An antibody approaching this largely helical site on a bacterial DUF4129 domain-containing protein meets a mixed chemical surface. Acidic and basic side chains lie among threonines, a leucine and a loop proline, so the binder has to cover the nonpolar parts without leaving polar groups stranded.

Target: MWILTTIGFFSIVQKPRQSGLTIRSRVATDLDRLRTTYLPTLSATVAGAGTDYPYRATVGREEFALALAQIARDITYANFKGEVARRHGHERERTYSKVWGVLQELEGGSS

Starting Fv: VH: QVQLVETGGGLVQPGGSLRLSCEASEITLSENVMTWVRQAPGKGLEWVSLIADLGATFLSDSLKGRFTVSRDNSKNTMNLEMNSLRAGDTAVYYCARLDARTLRYLDVWGQGTTVTVSS VL: AIQLTQSPSSLSASVGDRVTITCQATHDTLRPVNWYQQKPGKAPKLLIYDTSKLQTGVPSRFSGSGFGTTFTFTISSLQPEDIATYFCHQSISILQIFGPGTKVEIK

Here is the predicted structure of the unmutated complex.
Amino acid sequence: MWILTTIGFFSIVQKPRQSGLTIRSRVATDLDRLRTTYLPTLSATVAGAGTDYPYRATVGREEFALALAQIARDITYANFKGEVARRHGHERERTYSKVWGVLQELEGGSS
Amino acid sequence: QVQLVETGGGLVQPGGSLRLSCEASEITLSENVMTWVRQAPGKGLEWVSLIADLGATFLSDSLKGRFTVSRDNSKNTMNLEMNSLRAGDTAVYYCARLDARTLRYLDVWGQGTTVTVSS
Amino acid sequence: AIQLTQSPSSLSASVGDRVTITCQATHDTLRPVNWYQQKPGKAPKLLIYDTSKLQTGVPSRFSGSGFGTTFTFTISSLQPEDIATYFCHQSISILQIFGPGTKVEIK
């Protein structure tokens, strides 16, 4: 699963033989914000695993599910990109706008 | 009117066991996120445990292995099983609900049940 | 670990006085702060939720404000029935974090 939120961008997977979930980020501070705001039991951030993502941490499945519910209940903004600009600045908002632009290709992907 | 009532407190010797129950009225516990919070005499409030609406259970790190939290949906009760009790576990134990809309605050509290661990 | 502190730990004021309590977080969790009143021998009662919103039935003399790591609770005109201990609180998913409390007394 990929999620773009006002506190960061995350990739969430279950690795082979893992009982919980691995949460990966492009930016270490995204995981730090996730830990302090929603996932207090998120493990310490591990850097430099030679993978698609430079930063990762782990958490229990059920705690992650509760945190997602809280993230959803916290949506009070009318404009996601505007809220991202307010919290992270215009650089992050511009990056997310490029993702929005790429995803418009789904409208042309008939069939 | 929503009410939470704790029972099962009492005097117990160190190393003993006790089971607390929280009965709810006017709400269904399986649809709510419920907590146990304790308060030692003259002290502040301390989080003990939580049950999510889907039934996942969580305990504070210092109490893992000694305490277990559970829910009986047929009786609409939440239970706290306390084992290997210590003097430091002496407290009033409250059950409380996280607000059903936001999960950001404890909007309903029981009156508490007192646990005393004699030395 | 994320902790809340409160100042002062206790205070004594006259009826009609303005009372202010500060709650300080060690981390900016982006979570709001809630305030509870606990009268002697009673359970805590929610007064302020989401930093500044009054719970139903709570008198308008109670208010809250703050952002980041610093939050303030105010009683604009202290009344005899306001003798209590006041606690700040943050809910972070499963974790419930409480301040140590502020005991408010009448002179």
């Amino acid at each position: 699963m990929w999620i773009l939120t006002t506190i960061g961008f995350f990739s969430i997977v279950q690795k082979p033989r893992q009982s919980g979930l691995t949460i990966r980020s492009r930016v270490a501070t995204d995981l730090d914000r996730l830990r302090t705001t929603y996932l207090p039991t998120l493990s310490a951030t591990v850097a430099g695993a030679g993978t698609d993502y430079p930063y990762r941490a782990t958490v229990g499945r059920e705690e992650f599910a509760l945190a997602l519910a809280q993230i959803a209940r916290d949506i009070t903004y009318a404009n996601f990109k505007g809220e991202v600009a307010r919290r992270h600045g215009h650089e992050r908002e511009r990056t997310y706008s490029k993702v929005w632009g790429v995803l418009q290709e789904l409208e042309g992907g008939s069939s | 009117q929503v009410q939470l009532v704790e029972t099962g407190g009492g005097l117990v010797q160190p190393g003993g066991s006790l089971r607390l129950s929280c009965e709810a009225s006017e709400i269904t516990l399986s649809e709510n996120v419920m907590t146990w919070v304790r308060q030692a005499p003259g002290k502040g409030l301390e989080w003990v445990s939580l049950i999510a609406d889907l039934g996942a259970t969580f305990l504070s790190d210092s109490l893992k292995g000694r305490f277990t939290v559970s829910r009986d949906n047929s009786k609409n009760t939440m239970n706290l099983e306390m084992n290997s009790l210590r003097a430091g576990d002496t407290a009033v134990y409250y059950c409380a609900r996280l607000d059903a809309r936001t999960l950001r605050y404890l909007d309903v509290w029981g009156q508490g049940t007192t646990v005393t661990v004699s030395s | 670990a994320i902790q809340l502190t409160q100042s002062p730990s206790s205070l004594s004021a006259s009826v009609g006085d303005r009372v202010t309590i500060t709650c300080q977080a060690t981390h900016d969790t982006l979570r709001p702060v809630n305030w509870y009143q606990q009268k002697p021998g009673k359970a805590p009662k929610l007064l302020i939720y989401d930093t500044s919103k009054l719970q139903t039935g709570v008198p308008s003399r109670f208010s809250g404000s703050g952002f980041g790591t610093t939050f303030t609770f105010t009683i604009s005109s202290l009344q005899p029935e306001d003798i209590a201990t006041y606690f700040c609180h943050q809910s972070i998913s499963i974790l419930q974090i409480f301040g140590p409390g502020t005991k408010v007394e009448i002179k």

HC and LC mark the antibody's heavy and light chains, each numbered sequentially; residues with neither label belong to the target. All structures and outcomes here are model predictions, untested by experiment. Each mutant is compared with the baseline, the best design so far, which is initially the starting Fv.

Problem: HC L54 has no steady contact with the target, while HC L103 packs against Q70 and R73. What does HC L54F + HC L103Y do?

Solution: The mutant ranks better and becomes the baseline. HC F54 reaches E62, A65 and L66, and HC Y103 keeps the old packing while hydrogen bonding to R73. LC R31 gains Y38, although LC L30 leaves R33 and LC S93 loses its backbone bond to Q70. Either aromatic ring could help by covering more surface.

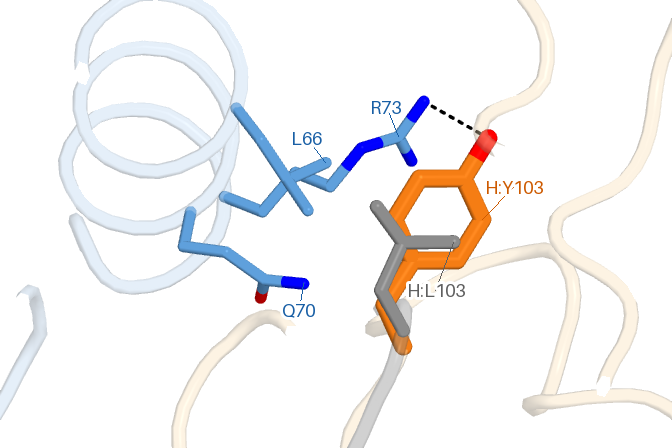
HC L103Y beside target L66, Q70 and R73, with the old side chain gray, the new one orange and the target blue. These views use one predicted model apiece and draw its polar contacts as dashes; a bond that most other predictions lack is treated as absent in the text.

Problem: LC S93 hydrogen bonds to the backbone of Y38, and LC I94 only grazes P40, T41 and L66. How does LC S93G + LC I94M fare?

Solution: It is predicted to bind better, and both edits are kept. LC G93 bonds to Q70 through its backbone, LC M94 settles against P40 and T41, and HC F58 gains L66, while LC R31 lets go of Y38. Glycine's freedom and methionine's flexible reach may let the loop fit more closely, but their contributions cannot be separated.

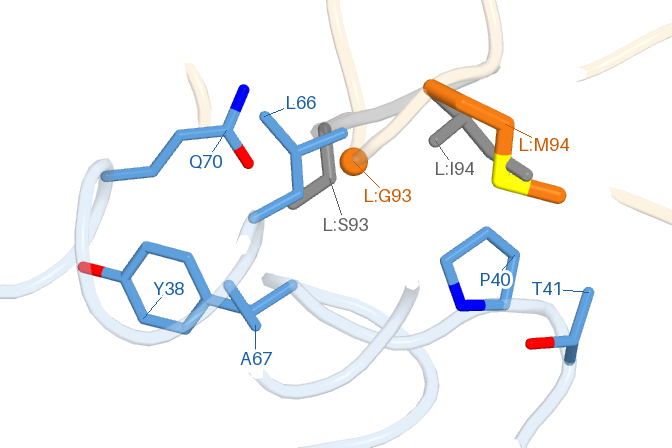
LC S93G + LC I94M near target Y38, P40, T41, L66 and Q70.

Problem: HC Y103 touches Q70 and R73; LC R31 lies against T37 and forms a salt bridge with D74. What follows from HC Y103E + LC R31H?

Solution: The pair is expected to reduce affinity, so the baseline stays. HC E103 and HC D53 both form salt bridges with R73, and LC H31 contacts T37 and Y38. However, the LC bridge to D74 disappears, as do backbone bonds from HC A100 and HC R101 to R73 and from LC T29 to T37. These losses may outweigh the new charge pairing.

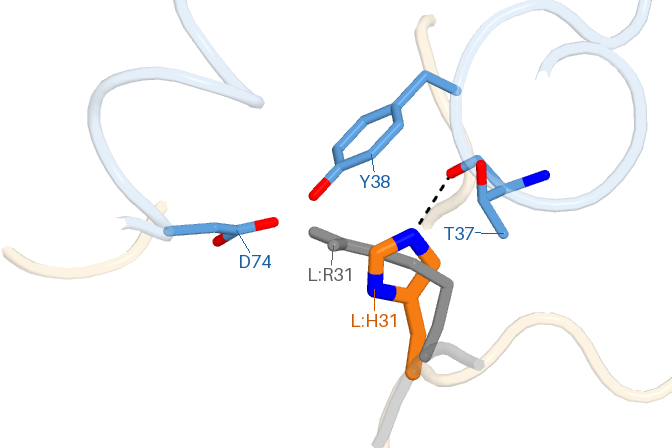
LC R31H with target T37, Y38 and D74.

Problem: HC F58 rests on E62, E63 and L66, and LC L95 on P40. What is the effect of HC F58Y + LC L95I?

Solution: This mutant ranks far lower and is dropped. It has no reliable modelled pose from which to read contacts. An added hydroxyl or a shifted branch might disturb a close fit; either could be responsible.

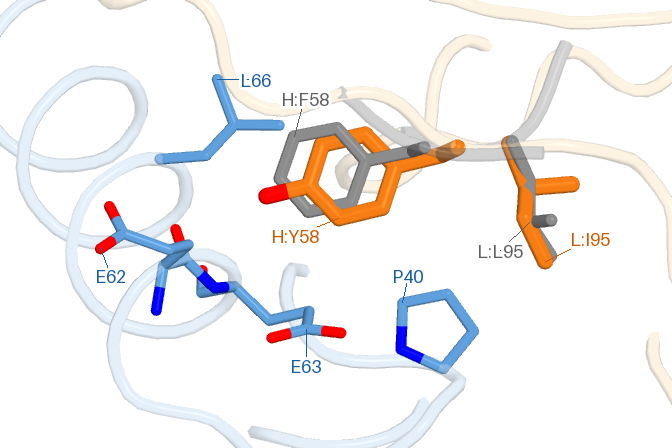
HC F58Y + LC L95I with target P40, E62, E63 and L66.

Problem: HC T102 makes only glancing contact with R73. Does HC T102R change anything?

Solution: The ranking is essentially unchanged, and the edit is not kept. The arginine brushes R73, D74 and T76 without forming a salt bridge, which suggests that a charge merely near an acid adds little.

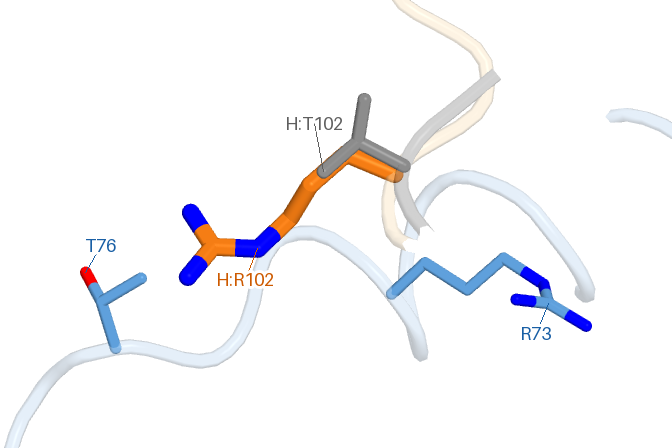
HC T102R near target R73 and T76.

Problem: HC A56 sits against E62, and LC I92 against T37 and P40. How does the site respond to HC A56L + LC I92F?

Solution: The mutant is expected to be a much weaker binder and is set aside, with its placement uncertain. Both edits add bulk where contact already exists, so crowding at one or both is plausible.

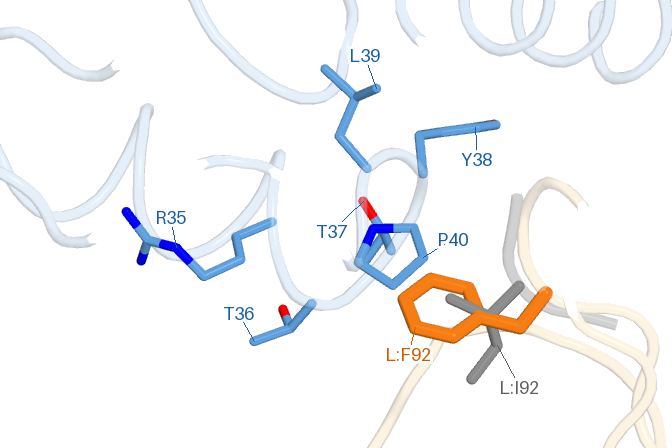
LC I92F beside target T36, T37, Y38 and P40.

Problem: LC L30 lightly touches I7, T37 and R87. What happens with its isomer, in LC L30I?

Solution: It ranks worse, and leucine stays. The isoleucine does pack against R33, so the contacts do not explain the decline. Branching nearer the backbone may suit this loop less well.

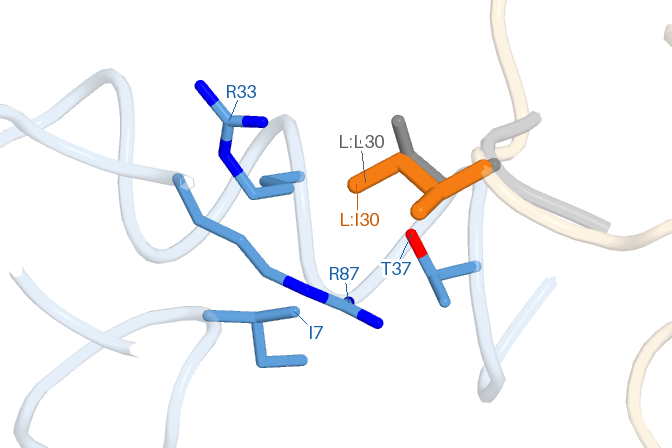
LC L30I among target I7, R33, T37 and R87.

Problem: HC R104 forms a salt bridge with D74, and the backbone of LC G93 bonds to Q70. Where does HC R104Y + LC G93R rank?

Solution: It ranks far lower, with no dependable pose, and is not carried forward. Tyrosine cannot replace the charge facing D74, and arginine may be too large for the glycine's place.

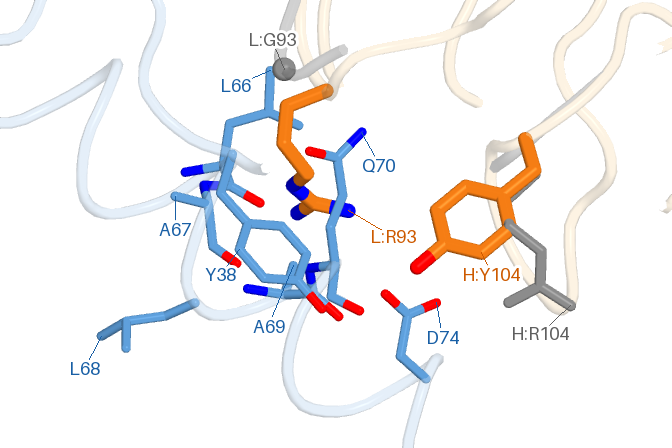
LC G93R + HC R104Y laid onto the earlier design's pose, near target Y38, L66, Q70 and D74.

Problem: HC F58 covers E62, E63 and L66, whereas LC D28 just skims T36. What comes of HC F58T + LC D28E?

Solution: The pair is expected to reduce affinity sharply and is discarded. HC T58 scarcely reaches E63, and LC M94 shifts from P40 and T41 to L66. Since LC E28 skims T36 as before, losing the ring is the likelier cause, though it is not isolated.

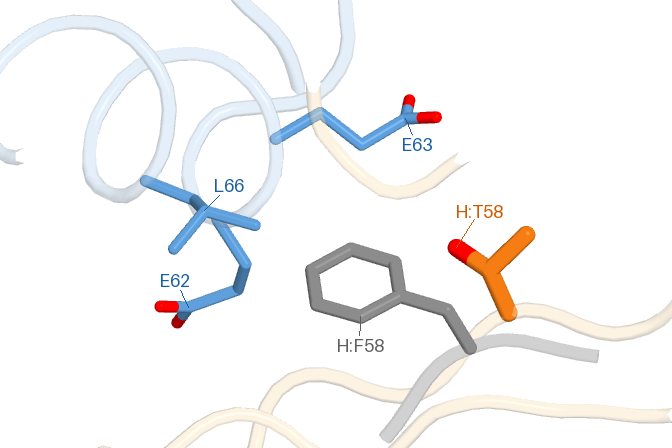
HC F58T with target E62, E63 and L66.

Problem: HC R104 pairs with D74, and LC I92 lies on T37 and P40. What do the neutral polar residues of HC R104S + LC I92Q bring?

Solution: The mutant is predicted to bind far worse, leaving the baseline in place. Its pose is unresolved, but serine cannot make the salt bridge, and glutamine is probably a poorer partner for proline's nonpolar ring.

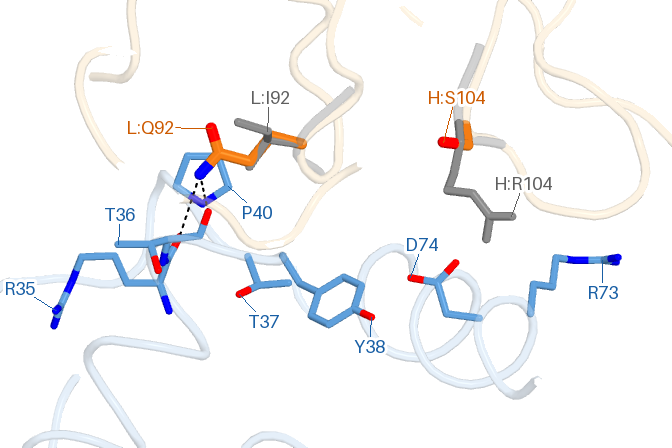
LC I92Q + HC R104S with target T37, P40, R73 and D74.

Problem: HC L50 grazes L66, and HC Y103 packs on Q70 and R73, hydrogen bonding to the latter. How does HC L50I + HC Y103N compare?

Solution: It ranks about level, so the baseline holds. HC I50 has no lasting contact. HC N103 loses Q70 but still packs and bonds with R73, which also gains a salt bridge from HC D53. These polar contacts may make up for the missing ring.

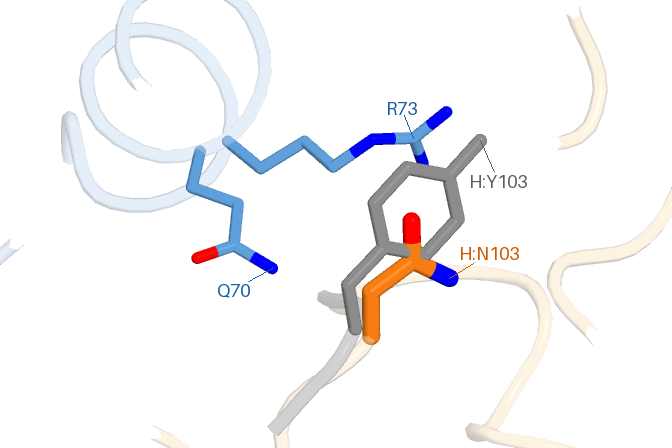
HC Y103N beside target Q70 and R73.

Problem: HC R104 bridges to D74, and LC L95 leans on P40. What results from HC R104Q + LC L95K?

Solution: A far weaker binder is expected, and neither edit is retained. No trustworthy pose emerges. Removing the charge that faces an acid and putting a charge against proline could each be costly.

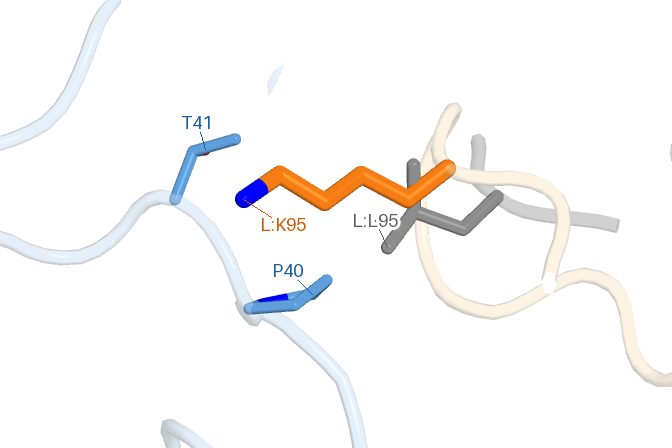
LC L95K near target P40 and T41.

Problem: LC R31 combines packing on T37 with a salt bridge to D74. What does LC R31L do by itself?

Solution: It is predicted to bind worse, so arginine remains. Leucine keeps T37, but the bridge is gone and HC Y103 slips off Q70. Histidine also lost this bridge, which supports the inference that the positive charge matters here.

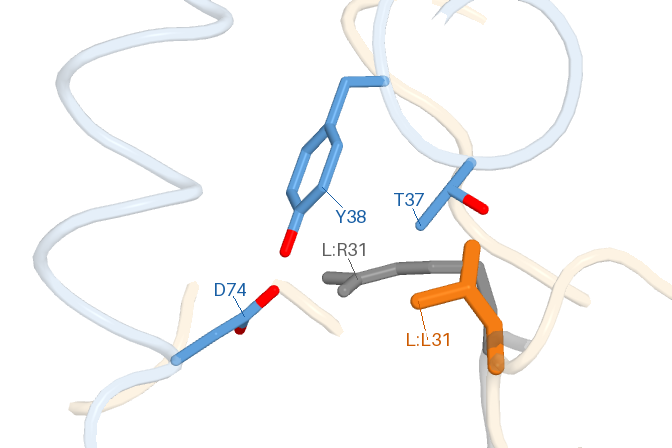
LC R31L with target T37, Y38 and D74.

Problem: HC R101 bonds to R73 through its backbone, and LC I92 contacts T37 and P40. How does HC R101Y + LC I92D turn out?

Solution: It ranks much worse and is rejected, with no settled pose. Tyrosine could in principle keep a backbone bond, so suspicion falls more on placing aspartate against a nonpolar surface, although neither edit is tested alone.

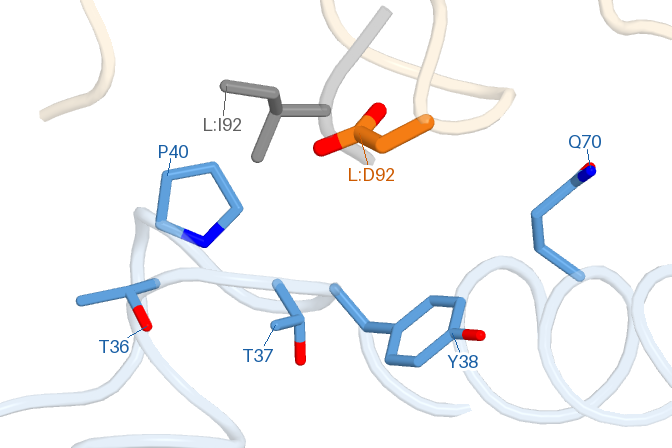
LC I92D near target T37, Y38, P40 and Q70.

Problem: HC Y103 lies along Q70 and R73 and hydrogen bonds to R73. What happens with HC Y103R?

Solution: The edit is expected to enhance affinity and enters the baseline. HC R103 packs against R73 despite their like charges. HC T102 gains a backbone bond to Q70, while those from HC A100 to R73 and LC G93 to Q70 vanish. Arginines can stack their flat ends together, but the contacts do not clearly account for the gain.

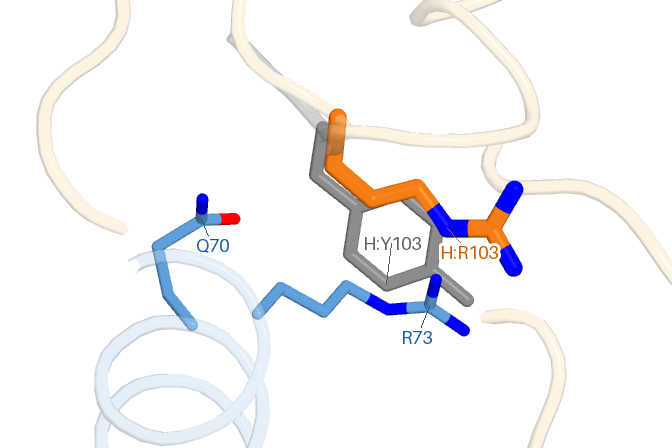
HC Y103R beside target Q70 and R73.

Problem: HC F58 packs against L66 and the acidic E62 and E63. How does a positive charge fare there, in HC F58R?

Solution: The mutant is predicted to bind far worse and cannot be placed with confidence; phenylalanine stays. This lone edit suggests that the patch favors a nonpolar ring over a counter-charge, perhaps because it covers the leucine and the glutamates' carbon stems.

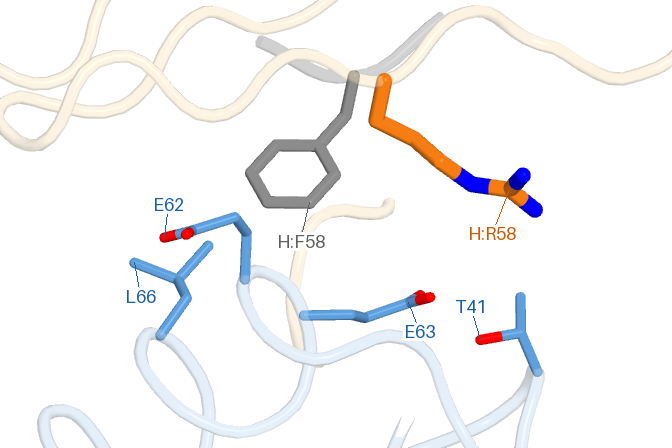
HC F58R with target T41, E62, E63 and L66.

Problem: HC F58 spans E62, E63 and L66, and HC R103 lies against R73. What is the outcome of HC F58L + HC R103L?

Solution: It ranks far lower and is not adopted. HC L58 holds only E63, though HC L50 now meets L66. HC L103 packs on Q70 and R73, and the backbone bonds revert to their pattern before HC Y103R. Leucine may be too small to replace the ring, but giving up the arginine could also contribute.

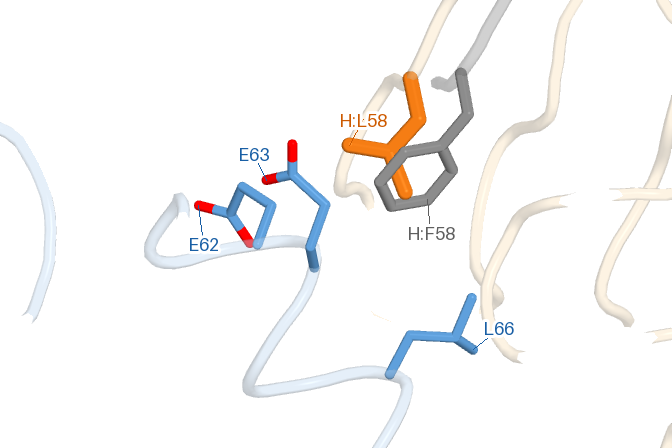
HC F58L with target E62, E63 and L66.

Problem: In the current baseline, LC L30 packs against R33. What does LC L30S do?

Solution: Predicted affinity is much the same, and the baseline is unchanged. Serine leaves R33 and only brushes T37. As isoleucine touches R33 without benefit, that contact seems to count for little.

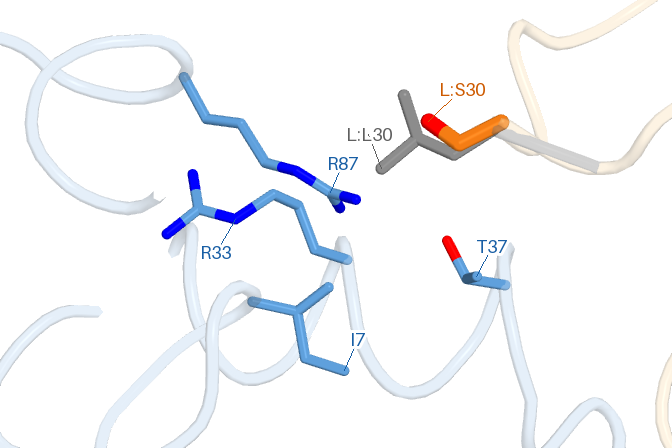
LC L30S among target I7, R33, T37 and R87.

The best design overall carries HC L54F + HC L103R + LC S93G + LC I94M. It ranks far higher than the starting Fv, and its interface is predicted with confidence.

Final Fv: VH: QVQLVETGGGLVQPGGSLRLSCEASEITLSENVMTWVRQAPGKGLEWVSLIADFGATFLSDSLKGRFTVSRDNSKNTMNLEMNSLRAGDTAVYYCARLDARTRRYLDVWGQGTTVTVSS VL: AIQLTQSPSSLSASVGDRVTITCQATHDTLRPVNWYQQKPGKAPKLLIYDTSKLQTGVPSRFSGSGFGTTFTFTISSLQPEDIATYFCHQSIGMLQIFGPGTKVEIK

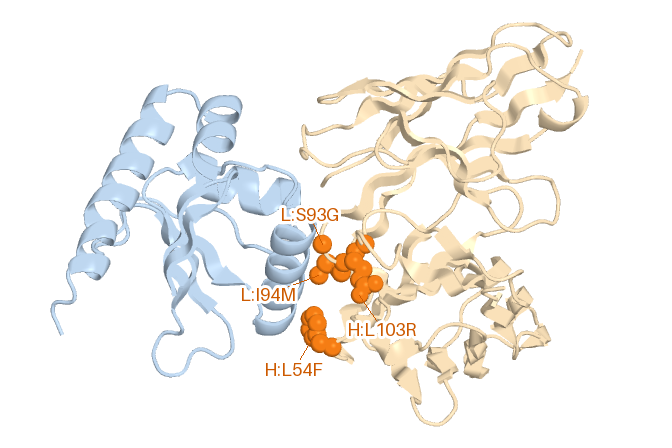
The final complex, with the target pale blue, the binder pale orange and the changed side chains as orange spheres.

For this target, the predictions favor nonpolar cover over E62, E63, A65 and L66, supplied by HC F54 and HC F58 alongside the small HC A56. On P40 and T41 they favor aliphatic LC I92 and LC L95 with flexible LC M94, next to LC G93. D74 is best served by arginines at LC 31 and HC 104, while backbone bonds hold T37, Q70 and R73. HC 103 accepts several side chains against R73, with arginine ranking highest.

The predictions argue against replacing HC F58, removing the charges facing D74, or adding bulk or polarity around P40, although the evidence for HC R104 and the P40 contacts comes only from paired edits. They also caution against choosing by charge alone, since an arginine facing the glutamates ranks far worse and one beside R73 ranks better.